Reading nanobody mutations against a ubiquitin-like protein

The target is a ubiquitin-like domain-containing protein from flowering plants (Mesangiospermae), possibly just one domain of it.

Target sequence: MADSDGVDNNSALPTGSLSPPNTIKIHIKFSGRTIPLTIPPDSTVRIVKSLLQPLTNVLIRGQKLIFKGKVLIDAMNLDQLKILDGAKIMLIASEGLHQGG

Starting nanobody, numbered sequentially along the chain: DVQLVESGGGLVNPGGSLRLSCAASGRTFSNDPMGWFRQAPGKEREFVVAILRAGATLDAVSLEGRFTISRDNAKNTVYLQINSLRPEDTAVYYCASATSGGPFGDDYKDRLDYWGQGTLVTVSS

Here is the predicted structure of the unmutated complex.
Amino acid sequence: MADSDGVDNNSALPTGSLSPPNTIKIHIKFSGRTIPLTIPPDSTVRIVKSLLQPLTNVLIRGQKLIFKGKVLIDAMNLDQLKILDGAKIMLIASEGLHQGG
Amino acid sequence: DVQLVESGGGLVNPGGSLRLSCAASGRTFSNDPMGWFRQAPGKEREFVVAILRAGATLDAVSLEGRFTISRDNAKNTVYLQINSLRPEDTAVYYCASATSGGPFGDDYKDRLDYWGQGTLVTVSS
């Protein structure tokens, strides 16, 4: 029953906007191009690979992500790996594991 | 049938902001890649920004983050927020979606089956 008396200034905010405030931008290097992804920092490497599949046409199992010389483990989160805003990550595709074509 | 309908275009002043909407019907697209392209007069249609699963987004490097995409799954709608508008942003803006299981992006625009009819944004000079 007690509701809504203390709200004065919310009409200035777009109610339909769903922009996540807590994101980082990472730069995936693949075959001479850069794919700039904006993603929550608690995303797993597995999620990043799933996002890259439609963007690169490389099957998830054919993807190897490399950061500072190390191959990233699918189950780890980006923040656990100390991958911060602006990070550059290399994508290496395994031969024959591109999505059809 | 899947249908994408853009709205929110119009005439705006330089330095201003505008929000475009793309309402989808005919299916639910809660995790499908969806995004925006634009075509300026005399130019090829170019990629602007996309929203992907898990809240991830992809934007064109040349647009330097002035374009922000969001999705409201309850309304089956994608939004494009355009900030710091410049006369070179004048274009018809198109919403597009990937075919299920298909690729998405500037390199794959000829493989996208679902396009809206466009909404015109004009930035006065």

All structures and outcomes here are computed predictions, and none has been confirmed by experiment.

1. What happens with L58F, G102S and Y108W, when the binder's L58 lies against target I35, P36 and L55, and G102 and Y108 only graze the region around target P54? The modelled interaction gets much weaker, and no reliable pose emerges. All three side chains grow, so crowding is plausible, but the blame cannot be divided. The starting design remains the incumbent.

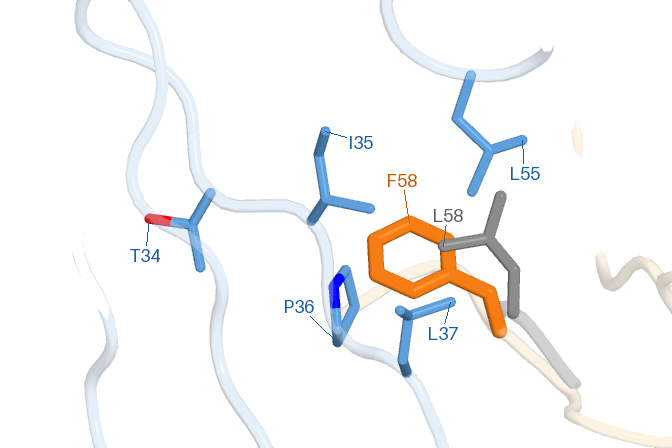
L58F is laid onto the earlier pose near target I35, P36 and L55, with the old side chain gray, the new one orange and target residues blue. Dashes in these pictures mark polar contacts in a single prediction; only those that persist from model to model count as bonds in the text.

2. The binder's G55 brushes target T38, A56 touches target L51, and G105 and D106 have no lasting contacts. How do G55R, A56V, G105L and D106E fare together? This variant is predicted to bind more tightly and becomes the incumbent. R55 rests on target P20 and P40 and hydrogen-bonds to the backbone of P21 and N22. V56 keeps target L51, L105 reaches target L55, and E106 has no steady partner. As the pose shifts, binder Y108 gains a hydrogen bond to target N57, while F104 loses its backbone bond to target P54. The added loop contacts and hydrophobic burial probably outweigh the losses.

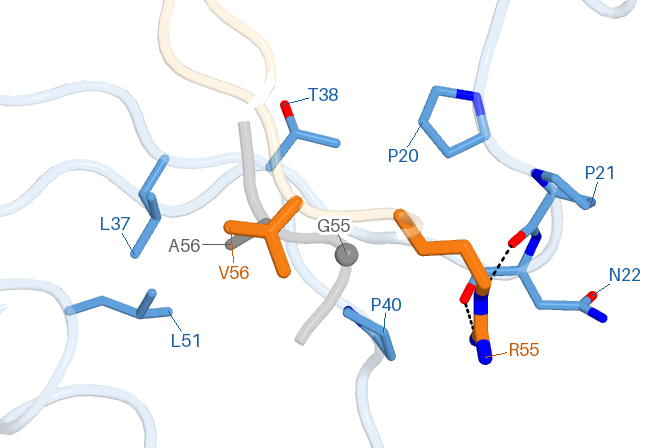
G55R and A56V are shown with target P20, P21, N22, P40 and L51.

3. Does R111E matter, given that the binder's R111 makes no steady contact? The predicted effect is negative, so the mutation is dropped. E111 finds no partner either, but the pose moves and binder R55 leaves target P20. The charge reversal may act indirectly; local contacts do not explain it.

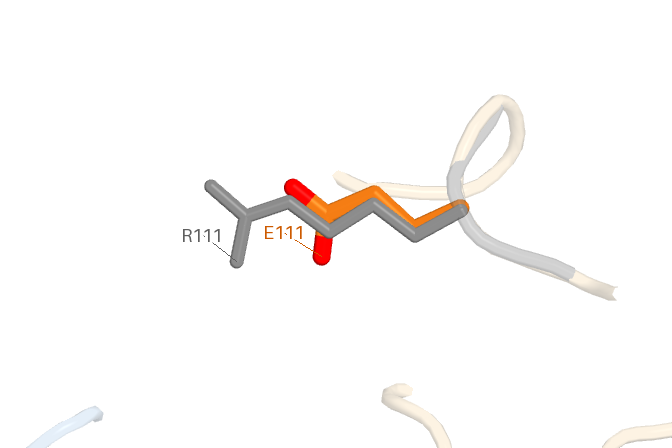
R111E is shown with the old binder laid onto the new pose and no target residue close enough to draw.

4. What about A54P, A98T and D107P, at three binder positions with no stable hold on the target in the incumbent? The modelled interface improves, and all three are kept. The new residues make no steady contacts themselves, but binder L105 now also reaches target I35. Proline restricts the backbone, so the loops may be better set for binding, though no single mutation can be credited.

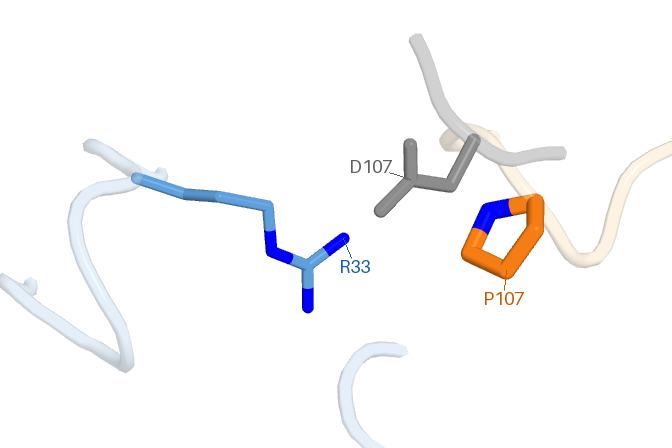
D107P is shown near target R33.

5. The binder's F29, in CDR1, has no persistent target contact. What does F29L do on its own? It is predicted to improve binding and joins the incumbent. L29 also stays off the target, yet in the adjusted pose binder P103 meets target P54 and binder R111 hydrogen-bonds to target N57. The smaller side chain may let CDR3 settle differently.

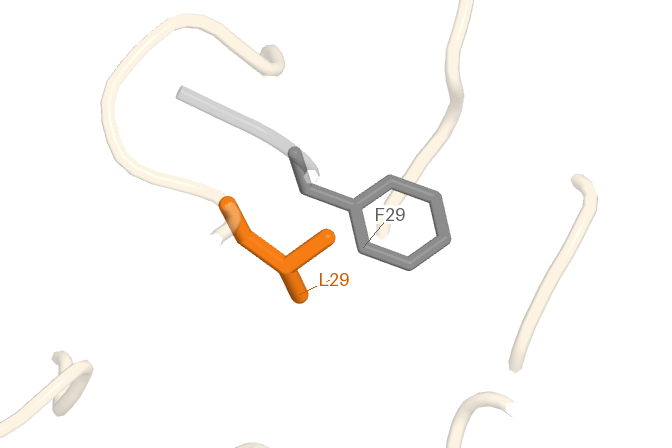
F29L is shown with no target residue close enough to draw.

6. How does the binder respond to I51Y, V56F and T57H, where I51 has no steady partner, V56 touches target I39 and L51, and T57 pairs its backbone with target T38? The modelled interface deteriorates sharply. F56 adds target P40 and I47, and H57 keeps the backbone bond while touching P20 and T38; Y51 contacts nothing steadily. However, binder L52 and R53 lose target L51, and binder L58 loses target L37. The larger rings may gain their contacts by displacing their neighbors.

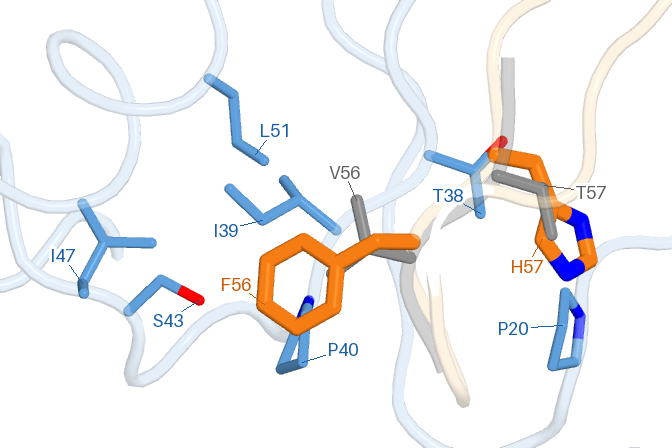
V56F and T57H are shown with target P20, T38, I39, P40, I47 and L51.

7. Binder R53 leans on target L51, binder P54 has no partner, and Y108 covers target L55, T56 and N57, hydrogen-bonding to the T56 backbone. What follows from R53I, P54L and Y108N? The variant is predicted to bind far more weakly. I53 still touches target L51 and L54 stays free, but N108 holds none of the tyrosine's contacts, and binder R111 loses its bond to target N57. Asparagine is probably too short to replace the ring.

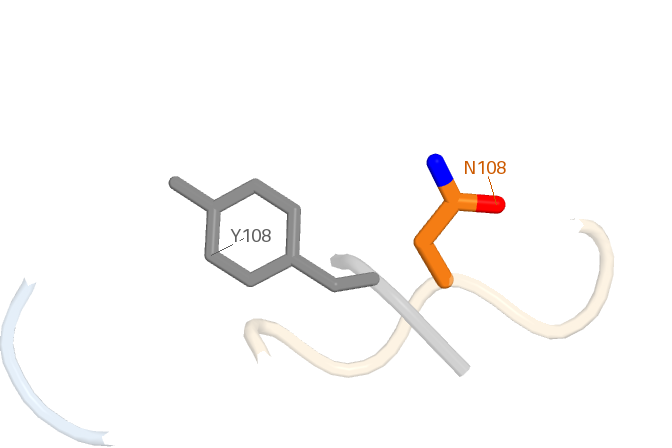
Y108N is shown with the old binder laid onto the new pose and no target residue close enough to draw.

8. Consider L52F, L58D and G102M: binder L52 touches target L51, L58 sits on target P36, L37 and L55, and G102 skims target P54 and L55. Where does this combination lead? The predicted effect is strongly negative, with no dependable pose to inspect. Placing a charged aspartate on a hydrophobic patch is a likely cost, although the two bulkier residues could contribute.

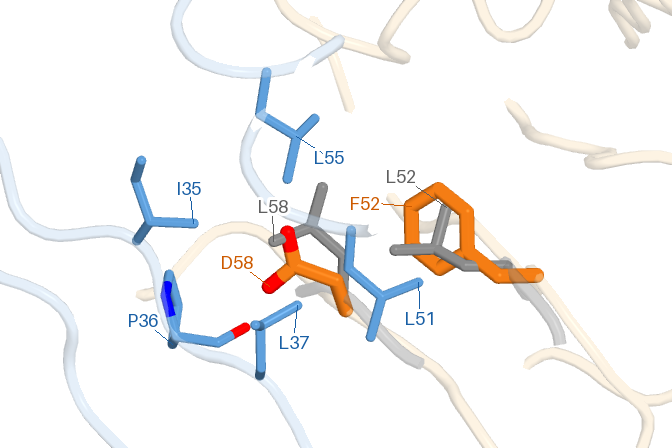
L58D and L52F are laid onto the earlier pose near target I35, P36, L37, L51 and L55.

9. What comes of S30G, L58A and Y108M, when binder S30 has no regular contact and L58 and Y108 both lie against target L55 and nearby residues? The modelled interaction gets far weaker, leaving the pose uncertain. Alanine presumably covers too little of the hydrophobic patch, while methionine lacks tyrosine's ring and hydroxyl.

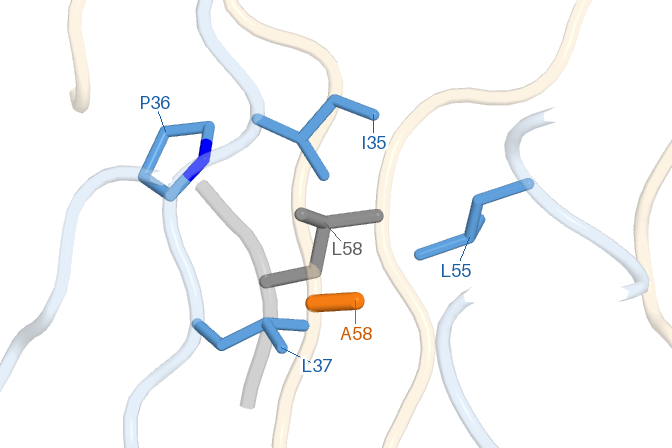
L58A is shown with target I35, P36, L37 and L55.

10. Binder D32 makes no steady contact, R53 touches target L51, and V56 touches target I39 and L51. What is the effect of D32M, R53N and V56N? Together they are predicted to impair binding severely, and no trustworthy pose results. Two polar amides probably suit this nonpolar surface poorly. Even the outgoing arginine offers a long hydrocarbon stem that asparagine lacks.

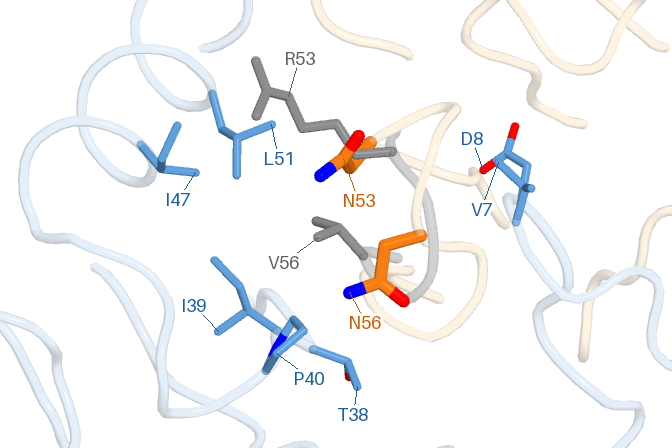
V56N and R53N are laid onto the earlier pose near target I39, I47 and L51.

11. How do I51L, V56P and Y108V play out, with binder I51 off the interface, V56 on target I39 and L51, and Y108 across target L55 to N57? The modelled interface deteriorates greatly, and the binder's placement is unresolved. Proline might distort the backbone next to binder T57, which pairs with target T38, and valine is unlikely to span the tyrosine's site.

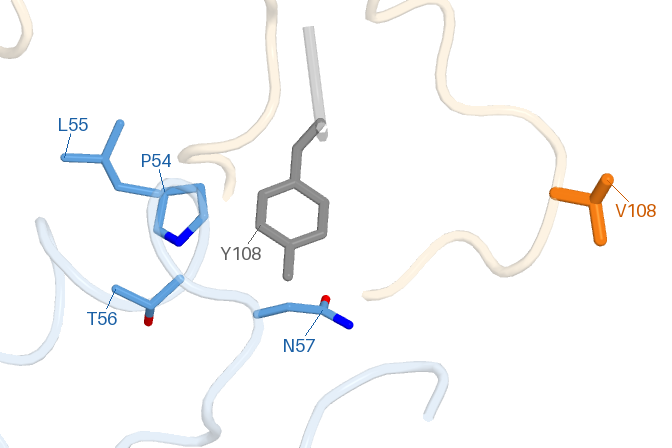
Y108V is laid onto the earlier pose near target P54, L55, T56 and N57.

12. The binder's L105 nestles against target I35 and L55. What does L105Y alone change? Binding is predicted to be much weaker. Y105 lies against target R33 instead, binder L58 loses target L37, and binder Y108 loses both target L55 and its bond to the T56 backbone. The site seems to suit leucine's compact aliphatic shape better than a large ring with a polar tip.

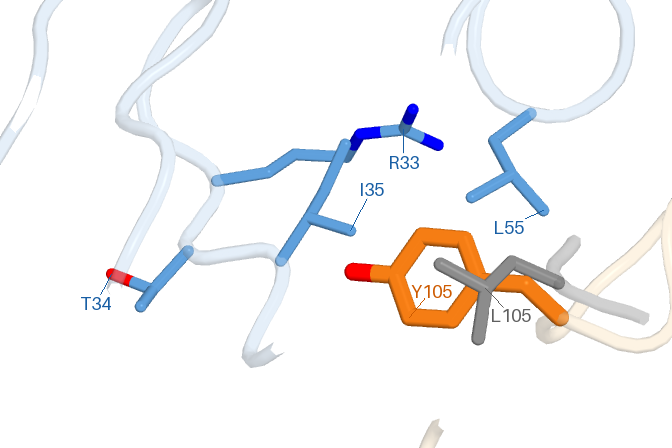
L105Y is shown with target R33, I35 and L55.

13. By now the binder's E106 hydrogen-bonds through its backbone to target R33. Does its side chain matter, as in E106Y? The modelled interaction gets weaker. Y106 has no steady contact, and binder L58, L105 and Y108 lose target L37, I35 and L55, respectively. Glutamate may help position the loop through attraction to the arginine, even without a salt bridge.

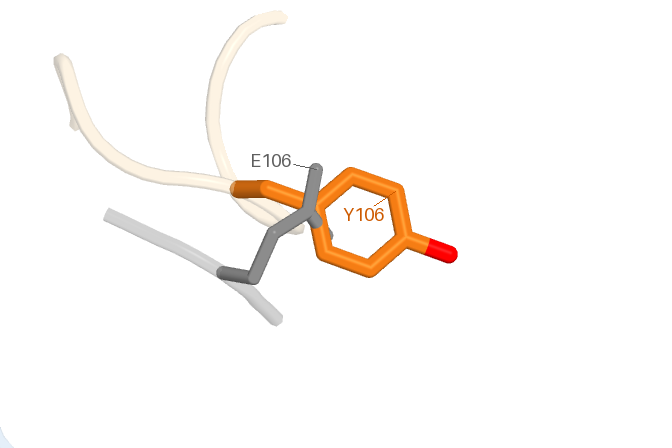
E106Y is shown with no target residue close enough to draw.

14. What results from I51Y, P103A and Y108I, given that binder I51 has no partner, P103 rests on target P54, and Y108 spans target L55 to N57? The predicted effect is negative. None of the new residues holds a contact, and binder R111 loses its bond to target N57. As in the other variants changing Y108, losing tyrosine is a plausible cause, but it is not isolated.

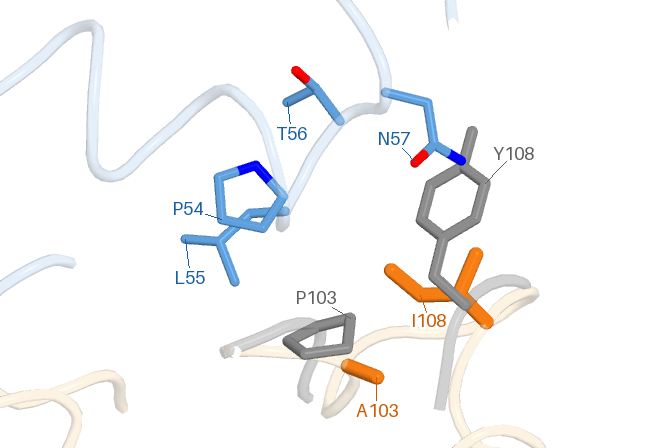
Y108I and P103A are shown with target P54, L55, T56 and N57.

15. Binder R53 touches target L51, while binder P54 and P107 have no steady contacts. How does a variant with R53L, P54A and P107E compare? It is predicted to impair binding substantially. L53 keeps target L51, A54 stays free, and E107 forms a salt bridge with target R33. Meanwhile binder L105 loses target I35, and Y108 loses target L55 and the T56 backbone bond. Removing both prolines may loosen the loops, at a cost the salt bridge does not repay.

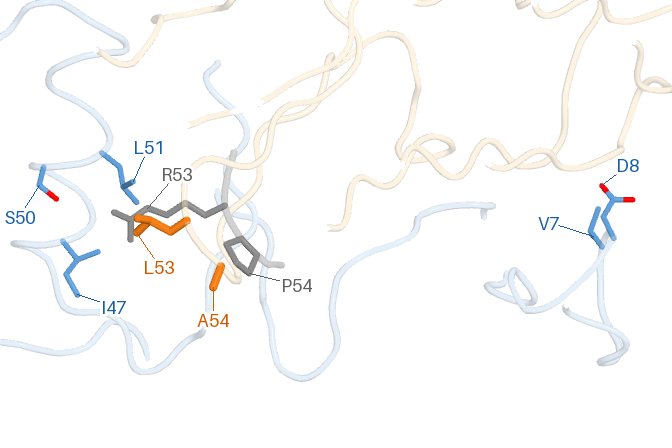
R53L and P54A are shown with target I47, S50 and L51.

16. What do S30F, D32E, P54M and D59F bring, where only D59 of these binder residues has a steady contact, a salt bridge to target K25? The modelled interaction gets markedly weaker, with no credible pose. Phenylalanine cannot form that charge pair, and a loop proline is removed too; either could contribute.

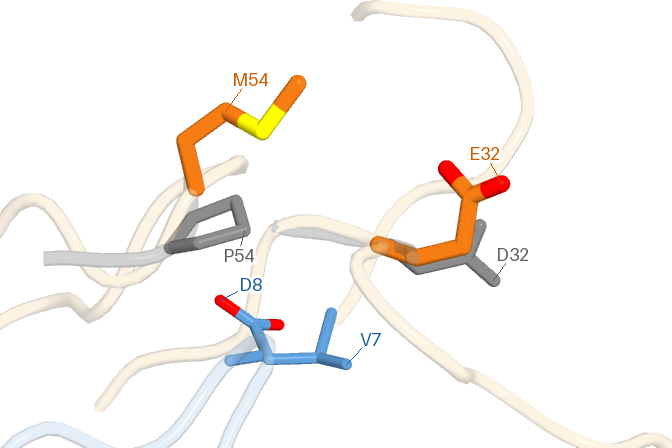
P54M and D32E are laid onto the earlier pose near target V7 and D8.

17. Binder R53 touches target L51, L58 covers target P36, L37 and L55, and P103 meets target P54. What happens with R53L, L58M and P103G? The variant is predicted to bind more tightly and replaces the incumbent. L53 and M58 keep their predecessors' partners, G103 only grazes target P54, and binder F104 gains target L55. Flexible methionine and glycine may let the hydrophobic residues fit together better. R53L also appears in variant 15, so it evidently does not decide the outcome alone.

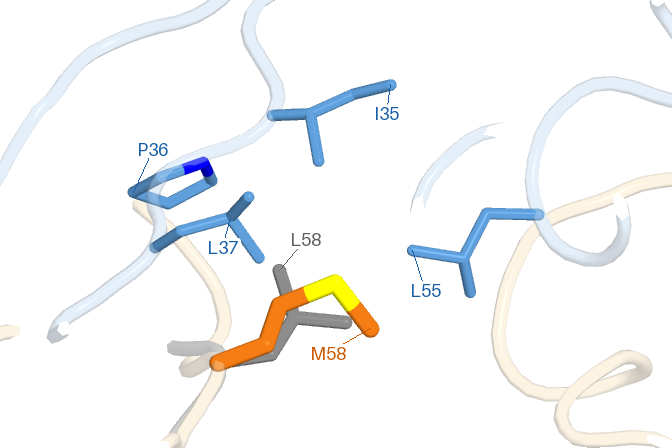
L58M is shown with target I35, P36, L37 and L55.

This last variant is the best overall, combining the mutations of variants 2, 4, 5 and 17. It is predicted to bind far more tightly than the starting design, with a confidently modelled interface.

Final sequence: DVQLVESGGGLVNPGGSLRLSCAASGRTLSNDPMGWFRQAPGKEREFVVAILLPRVTMDAVSLEGRFTISRDNAKNTVYLQINSLRPEDTAVYYCASTTSGGGFLEPYKDRLDYWGQGTLVTVSS

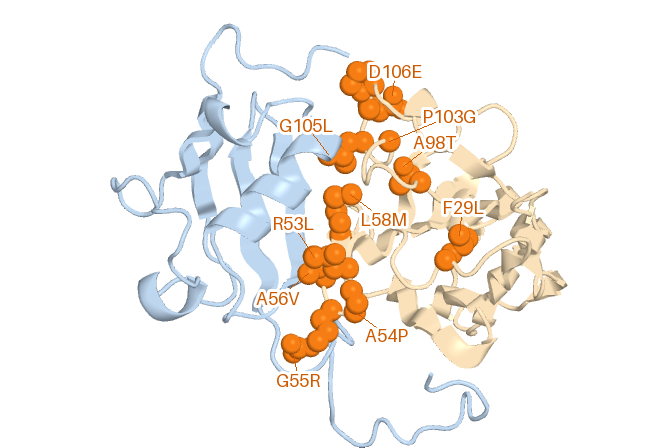
The final complex is shown with the target pale blue, the binder pale orange and side chains differing from the start as orange spheres.

The predictions favor a binder that covers the target's hydrophobic face, from helix residues L51 and L55 to strand residues I35 through I39. In CDR2, binder L52, L53 and V56 gather on target L51, and position 58 suits a nonpolar, non-aromatic chain such as leucine or methionine. In CDR3, F104 and L105 cover target L55, with leucine clearly preferred to tyrosine at 105.

Around this core, the favored design uses polar anchors: binder R55 to the backbone of target P21 and N22, T57 backbone to backbone with target T38, D59 to target K25, the E106 backbone to target R33, and R111 to target N57. Binder Y108 lies on target T56 and N57; every variant replacing it fares worse, though always alongside other mutations. Away from direct contact, the predictions favor L29 and, more tentatively, prolines at binder positions 54 and 107.

They argue against large rings at binder positions 105 and 106 and glutamate at 111. With less certainty, they also discourage rings at 56 and 58, short polar residues on the hydrophobic face, and any new contact gained at the expense of the existing core.